# Shaping a minibinder for the Para-Rep C3 endonuclease domain

Our target is Para-Rep C3, a CRESS-DNA virus Rep endonuclease domain from Milk vetch dwarf C3 alphasatellite. The site spreads across several strands, a neighboring helix and the surrounding loops.

Here is the target: TVQSTCWVFTLNFKGEIPILPFNERVQYACWQHERVGHDHLQGFIQMKAQQSLGQMKAIIPGAHFEKMRALNSDQAKAYAMKEDTRIEGPWEYGKY

And here is our 69-residue starting binder: MSPAERQQEFNEIMANLHLEPAEYNADEAREAGKSPGEVRRAYDDVVRTLSRRDNIPLSVVEEQARLRQ

Backbone model:
Amino acid sequence: TVQSTCWVFTLNFKGEIPILPFNERVQYACWQHERVGHDHLQGFIQMKAQQSLGQMKAIIPGAHFEKMRALNSDQAKAYAMKEDTRIEGPWEYGKY
Amino acid sequence: MSPAERQQEFNEIMANLHLEPAEYNADEAREAGKSPGEVRRAYDDVVRTLSRRDNIPLSVVEEQARLRQ
Repeated sequence: TVQSTCWVFTLNFKGEIPILPFNERVQYACWQHERVGHDHLQGFIQMKAQQSLGQMKAIIPGAHFEKMRALNSDQAKAYAMKEDTRIEGPWEYGKY
Repeated sequence: MSPAERQQEFNEIMANLHLEPAEYNADEAREAGKSPGEVRRAYDDVVRTLSRRDNIPLSVVEEQARLRQ
């Protein structure tokens, strides 16, 4: 039901940093490894077309997503890349 | 939509995003056999840290947590 091109996400993990399986439908993504109590990836992802939550979960299995308005994408990208809690990264895919 | 309204919406979205790792951290503590107080602290520590990082008022996060229940 909810659709958007822009999303923020978090992916909790243990052990090795997950390899994110981005494909041609992704316009841009940035993410980084953060550790606040436990390890997680914090990120922003922009799709070439509207996607449902279910479609987003197919792209990054196990991740939690929140819809982000496109007009807020600059702020969301900046927060996904904040150094304060960064362990490693940021990493980028595609072109913003 | 006004700049203030956009900022409030952004704060709510980020609050909801941060509640997930907080719940995860609490769940990990519970599975490790920690006390109820330690579990609550595990949750609160993540919420407070990420809210501070993103400059999101704790009152906003607390309201979103209520709405998720």

Nothing here is measured: every structure and every change in binding comes from computation.

At the start, the binder's first helix lays F10, I13, M14 and L17 across a patch that includes target V8, M68 and Y79. On the flanks, binder E9 pairs with target R69, and binder E28 with target K14. The second helix reaches target V36, Y79 and T85.

Each step mutates the best design so far, the incumbent, and is judged against it. Residues belong to the binder unless I assign them to the target.

## Step 1: E9W, F10D, Y24T and N25Y

Following E9W, F10D, Y24T and N25Y, predicted binding is far weaker. E9 had its salt bridge, F10 lay against target M68, Q75, A76 and Y79, Y24 grazed target N12, and N25 hydrogen-bonded to target H38. The mutant has no reliable pose. Putting a charge into a largely nonpolar patch is a plausible cause, though not an isolated one. We keep the starting design.

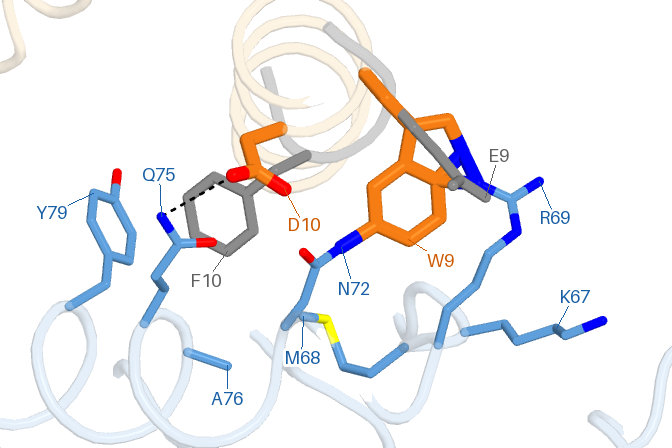
F10D and E9W near target M68, R69 and Y79, with old side chains gray, new ones orange and target residues blue. These views use one predicted model apiece and draw its polar contacts as dashes; a bond that most other predictions lack is treated as absent in the text.

## Step 2: F10I, H18N, E20Q and R53M

The complex bearing F10I, H18N, E20Q and R53M is predicted to be far looser, so we discard it. Isoleucine keeps position 10 hydrophobic but gives up the ring. H18 was just brushing target Q42, while E20 rested on target H64 and R53 on target T85. With the new placement uncertain, we cannot apportion the blame.

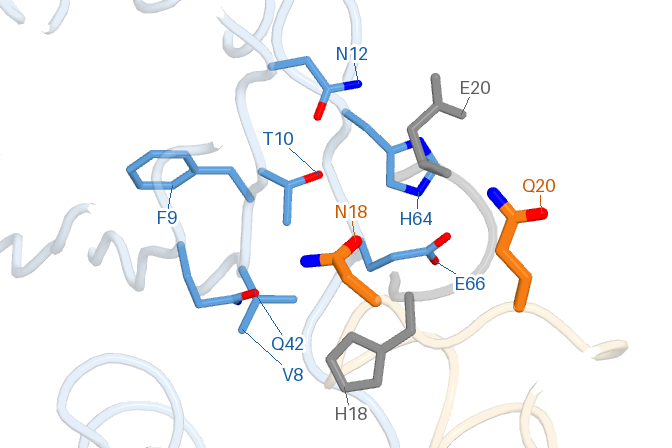
H18N and E20Q, with target T10, Q42 and H64.

## Step 3: N25E, V46T, D54Y and E63R

The modelled effect of N25E, V46T, D54Y and E63R is probably reduced engagement. Y54 hydrogen-bonds to target E34 and spreads over target V36, Y79 and T85. But E25 loses the hydrogen bond to target H38, T46 scarcely reaches target V36, and T49 leaves it. Position 63 makes no lasting contact either way. The losses may outweigh the tyrosine's gains, and the incumbent stays.

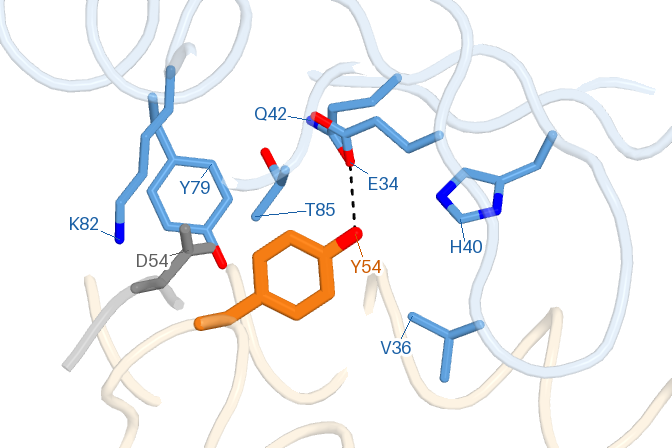
D54Y among target E34, V36, Y79 and T85.

## Step 4: F10V

Following F10V alone, computed binding is severely impaired, and the mutation is dropped. The binder no longer finds a dependable position, and this time a single residue is responsible. Valine is hydrophobic, but it is short and less comfortable in a helix. I infer that the surface around target M68, Q75 and A76 needs the reach and broad face of phenylalanine.

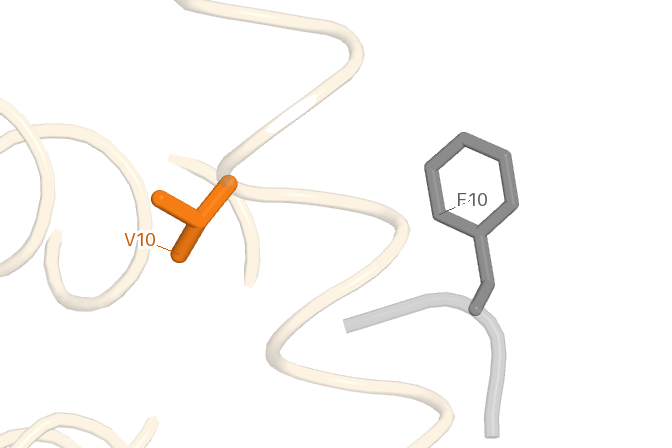
F10V, with the old binder laid onto the new pose.

## Step 5: E9D and R53Q

With E9D and R53Q, the modelled complex is probably looser than the incumbent's. D9 retains the salt bridge to target R69, while Q53 still meets target T85 and adds a backbone hydrogen bond with target K82. Despite some gains elsewhere, I13 leaves target E66 and N25 leaves target H38. Perhaps the shorter side chains shift how the binder sits. Neither is kept.

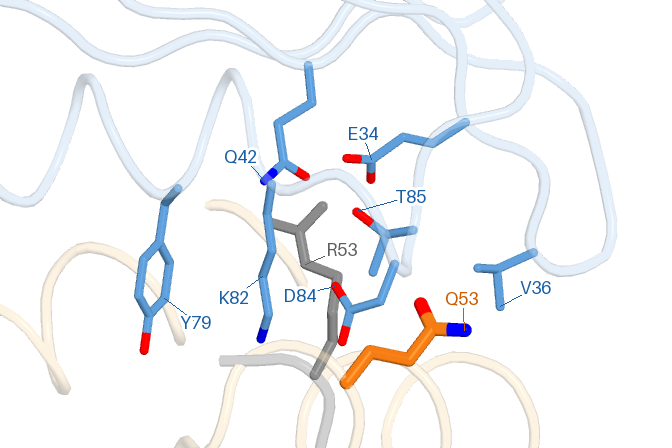
R53Q beside target E34, K82 and T85.

## Step 6: R6S, I13H, R53T and R68H

The predicted effect of R6S, I13H, R53T and R68H is greatly reduced engagement. R6 lay on target L71, I13 on target E66 and M68, and R53 on target T85; R68 had no stable partner. No trustworthy pose emerges. A polar histidine may suit the target's methionine poorly, but the shortened side chains could matter too. The incumbent stands.

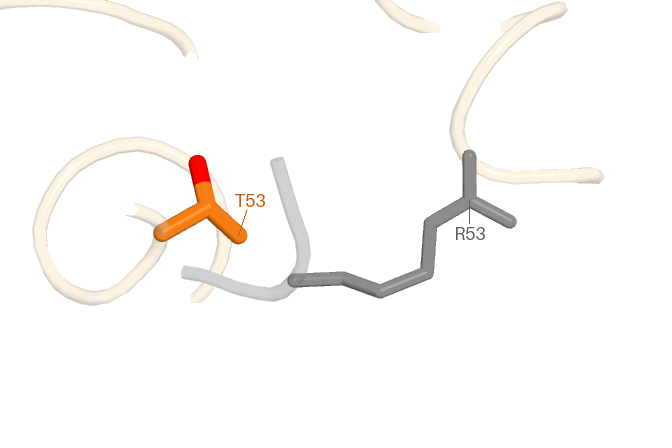
R53T, with the old binder superimposed on the new pose.

## Step 7: I13H and Y24H

Following I13H and Y24H, the complex again shows far weaker predicted binding, and we pass it over. Its geometry is unresolved, so we reason from the old contacts. Y24 only skimmed target N12, whereas I13 sat against target E66 and M68. That points toward a need for nonpolar packing at position 13, although this pair cannot prove it.

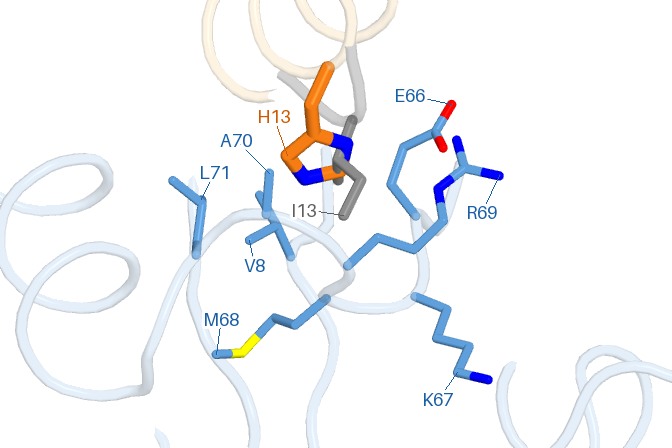
I13H near target V8, E66 and M68.

## Step 8: E9D and R53S

The complex bearing E9D and R53S is expected to be far looser, and it is rejected. We cannot tell what becomes of the contacts with target R69 and T85, because the pose is unreliable. But recall step 5, which also has E9D and differs only in having glutamine at 53. The comparison suggests that serine is too short to support this edge of the interface.

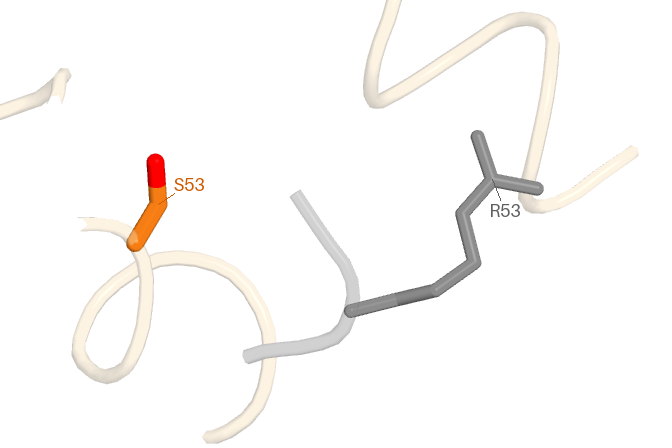
R53S, with the old binder overlaid on the new pose.

## Step 9: N16H, H18N, Y24S and L50Y

Together, N16H, H18N, Y24S and L50Y sharply reduce computed engagement. N16 had only glancing contact with target H64 and E66, as did H18 with target Q42 and Y24 with target N12. L50 had no consistent contact. Yet the mutant cannot be placed with confidence, and those contacts don't explain why. We stay with the starting design.

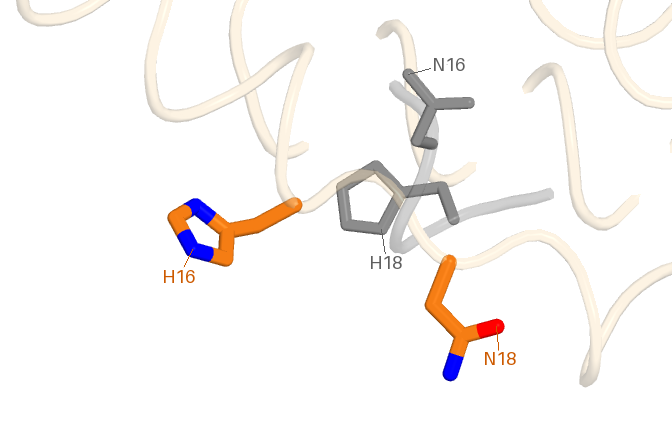
H18N and N16H, with the old binder laid over the new pose.

## Step 10: Q7S, E9D, I13K and L17Y

Following Q7S, E9D, I13K and L17Y, predicted binding is badly impaired. Q7 was only at the fringe of target Q75, and E9 paired with target R69. I13 and L17 were more central, with L17 covering target V8, F9, T10 and E66. A charge at 13 and a bulky ring at 17 might each disturb that packing, but there is no credible pose to check. Nothing carries forward.

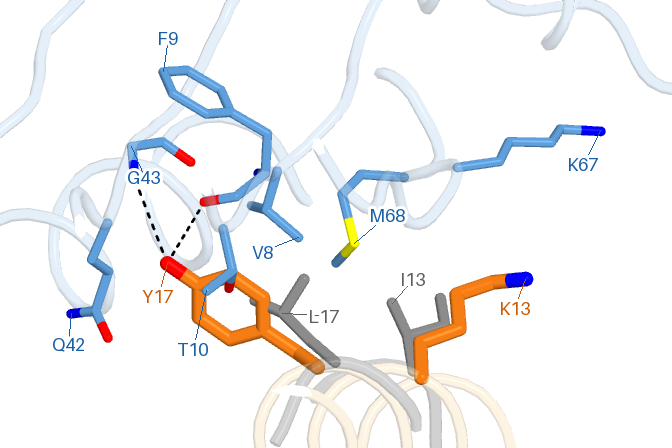
L17Y and I13K, with target V8, F9, T10 and M68.

## Step 11: L17A, P21V, N25A and D54E

The complex bearing L17A, P21V, N25A and D54E is predicted to be about as tight as the incumbent's. A17 trades leucine's packing for a backbone hydrogen bond with target T10, and A25 lets go of target H38. Where proline made little contact, V21 meets target G37, H38 and H40. E54 hydrogen-bonds to target Y79 and pairs with target K82, but sits near the like charge of target E34. Gains and losses seem to cancel, and the incumbent remains.

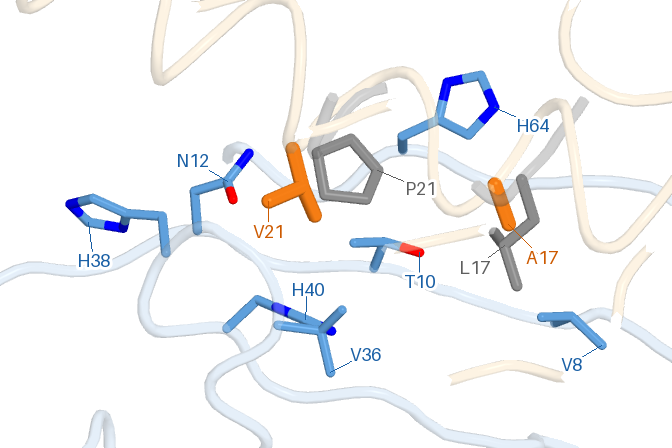
L17A and P21V, with target V8, T10, H38 and H40.

## Step 12: E20S and P21V

The modelled effect of E20S and P21V is improved engagement, giving us a new incumbent. S20 stays against target H64 and adds a hydrogen bond to it. V21 settles on target H40, and N25 now bonds to the backbone of target V36 and H38. Replacing proline restores a backbone amide hydrogen and may let the helix sit better, though we cannot credit either mutation separately.

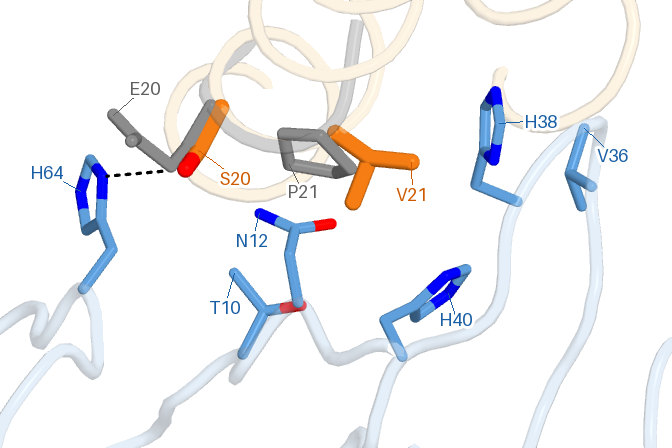
P21V and E20S beside target H38, H40 and H64.

## Step 13: N25Q and T49I

Following N25Q and T49I, computed binding is essentially unchanged. The longer Q25 touches target G37 and hydrogen-bonds to target H38, but gives up asparagine's bonds to the loop backbone. I49 rests on target V36, just as threonine did. Elsewhere, S20 loses its bond to target H64 while R53 gains one to the backbone of target Y79. It looks like an even trade, and neither mutation is kept.

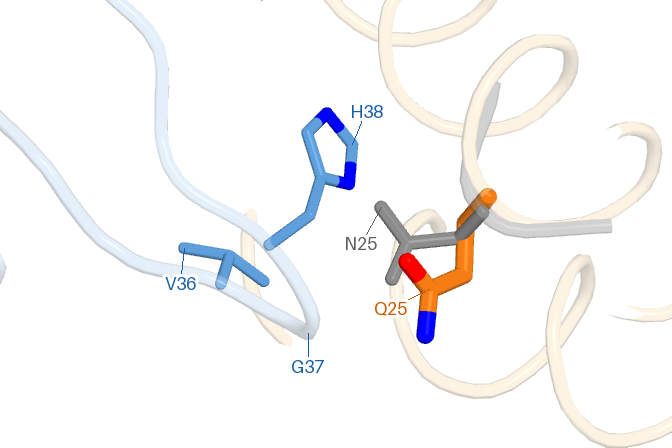
N25Q next to target V36, G37 and H38.

## Step 14: L17Q, S20E, T49I and L50F

The complex bearing L17Q, S20E, T49I and L50F is predicted to be slightly tighter, and this design becomes the incumbent. Q17 preserves packing against target V8, F9 and E66 while hydrogen-bonding to target T10 and the backbone of target F9. Glutamine may suit this strand because it offers both a carbon stem and a polar tip.

Position 20 returns to glutamate and still bonds to target H64. I49 and F50 cover target V36, with the new ring extending to target H40. The small gain belongs to the set.

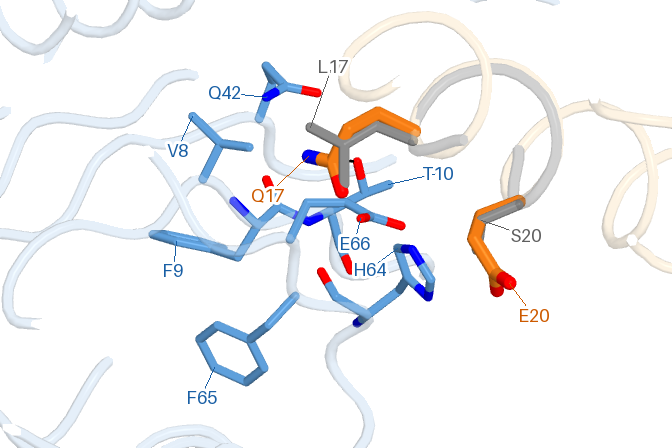
L17Q and S20E, with target F9, T10, H64 and E66.

## Step 15: R6L

The effect of R6L is slightly improved predicted engagement, and we carry it forward. Both side chains lie against target L71, and the only contact change is that M1 leaves target R69. Leucine is presumably the better partner for another leucine, and removing a positive charge near target R69 may also help.

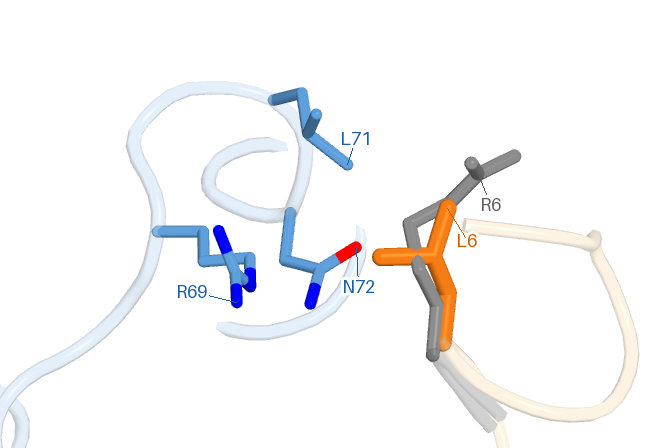
R6L beside target R69, L71 and N72.

## Step 16: Q17I and R53N

Following Q17I and R53N, modelled binding is about the same, so the incumbent holds. I17 contacts target V8, T10 and E66 without glutamine's hydrogen bonds. By now R53 has a salt bridge to target E34 and hydrogen bonds with target Y79, K82 and T85; N53 keeps only the contact with target D84. Hydrophobic burial at 17 might compensate, but the contacts don't readily explain why these losses cost so little.

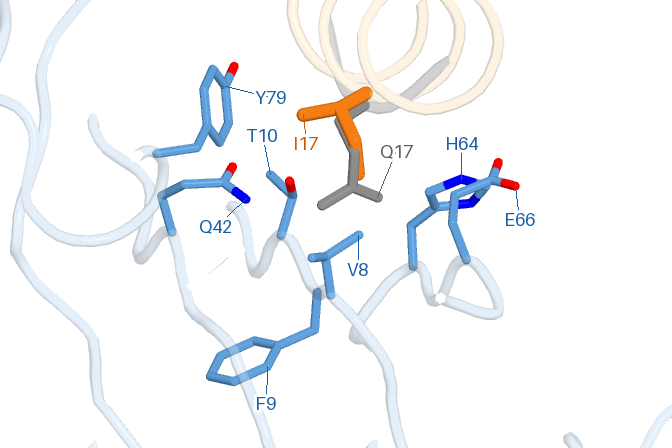
Q17I among target V8, T10 and E66.

## Step 17: M14V, H18M, E20Q and E28Y

With M14V, H18M, E20Q and E28Y, the complex is expected to be looser, and we set it aside. V14 keeps target Y79 but no longer reaches target V8. M18 loses histidine's hydrogen bond to target Y79, and Y28 touches target K14 without the salt bridge. Q20 preserves the bond to target H64. R53 also loses its pairing with target E34, so the cost may be spread across the interface.

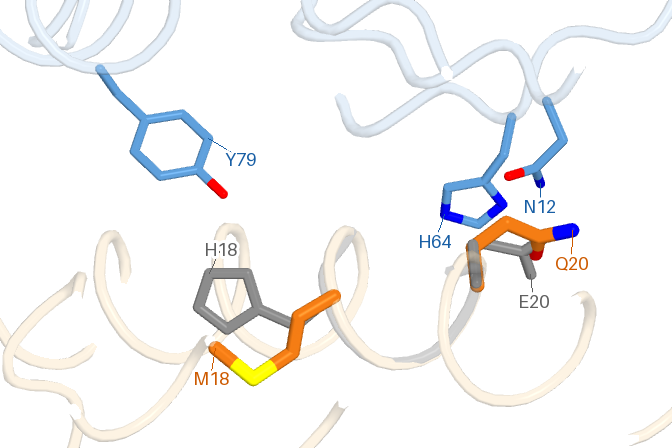
E20Q and H18M, with target N12, H64 and Y79.

## Step 18: Q17H and V21I

The computed effect of Q17H and V21I is greatly reduced engagement, leaving the incumbent in place. H17 gains target Y79 and hydrogen-bonds to target T10 and Q42, while I21 adds target T10 alongside target H40. Meanwhile, hydrogen bonds disappear between position 17 and the backbone of target F9, between E20 and target H64, and between R53 and target Y79. Crowding is possible, but the contacts alone don't account for so large a drop.

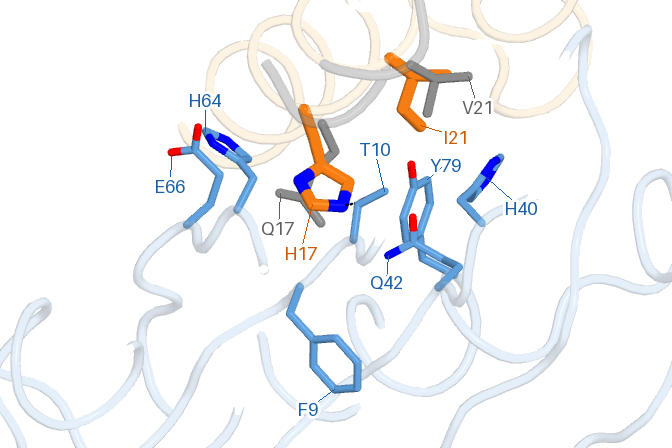
Q17H and V21I among target F9, T10, H40, Q42 and Y79.

## The resulting design and what this target wants

The best design is the one from step 15, predicted to bind far better than the start. It carries R6L, L17Q, P21V, T49I and L50F.

Here is its sequence: MSPAELQQEFNEIMANQHLEVAEYNADEAREAGKSPGEVRRAYDDVVRIFSRRDNIPLSVVEEQARLRQ

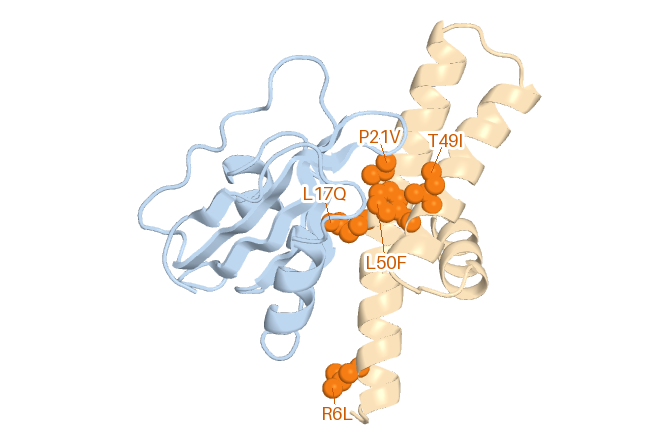
The whole final complex, with the target pale blue, the binder pale orange and side chains that differ from the start as orange spheres.

So what do the predictions favor? First, a hydrophobic face on the first helix: leucine at 6 against target L71, phenylalanine at 10 and isoleucine at 13 around target M68, and methionine at 14 between target V8 and Y79. The clearest evidence is for F10.

Over the target's strands, they favor glutamine at 17, with isoleucine apparently tolerated, a hydrogen-bonding partner for target H64 at 20, and valine at 21 against target H40. On the second helix, nonpolar residues at 46, 49 and 50 surround target V36.

Around the rim, the favored design keeps acids at 9 and 28 for target R69 and K14, histidine at 18 for target Y79, and asparagine at 25 for the target's loop backbone. R53 and D54 pair with target E34 and K82.

The predictions argue against shrinking F10 and, less directly because those mutations came in groups, against histidine or lysine at 13, rings at 17, and serine or threonine at 53.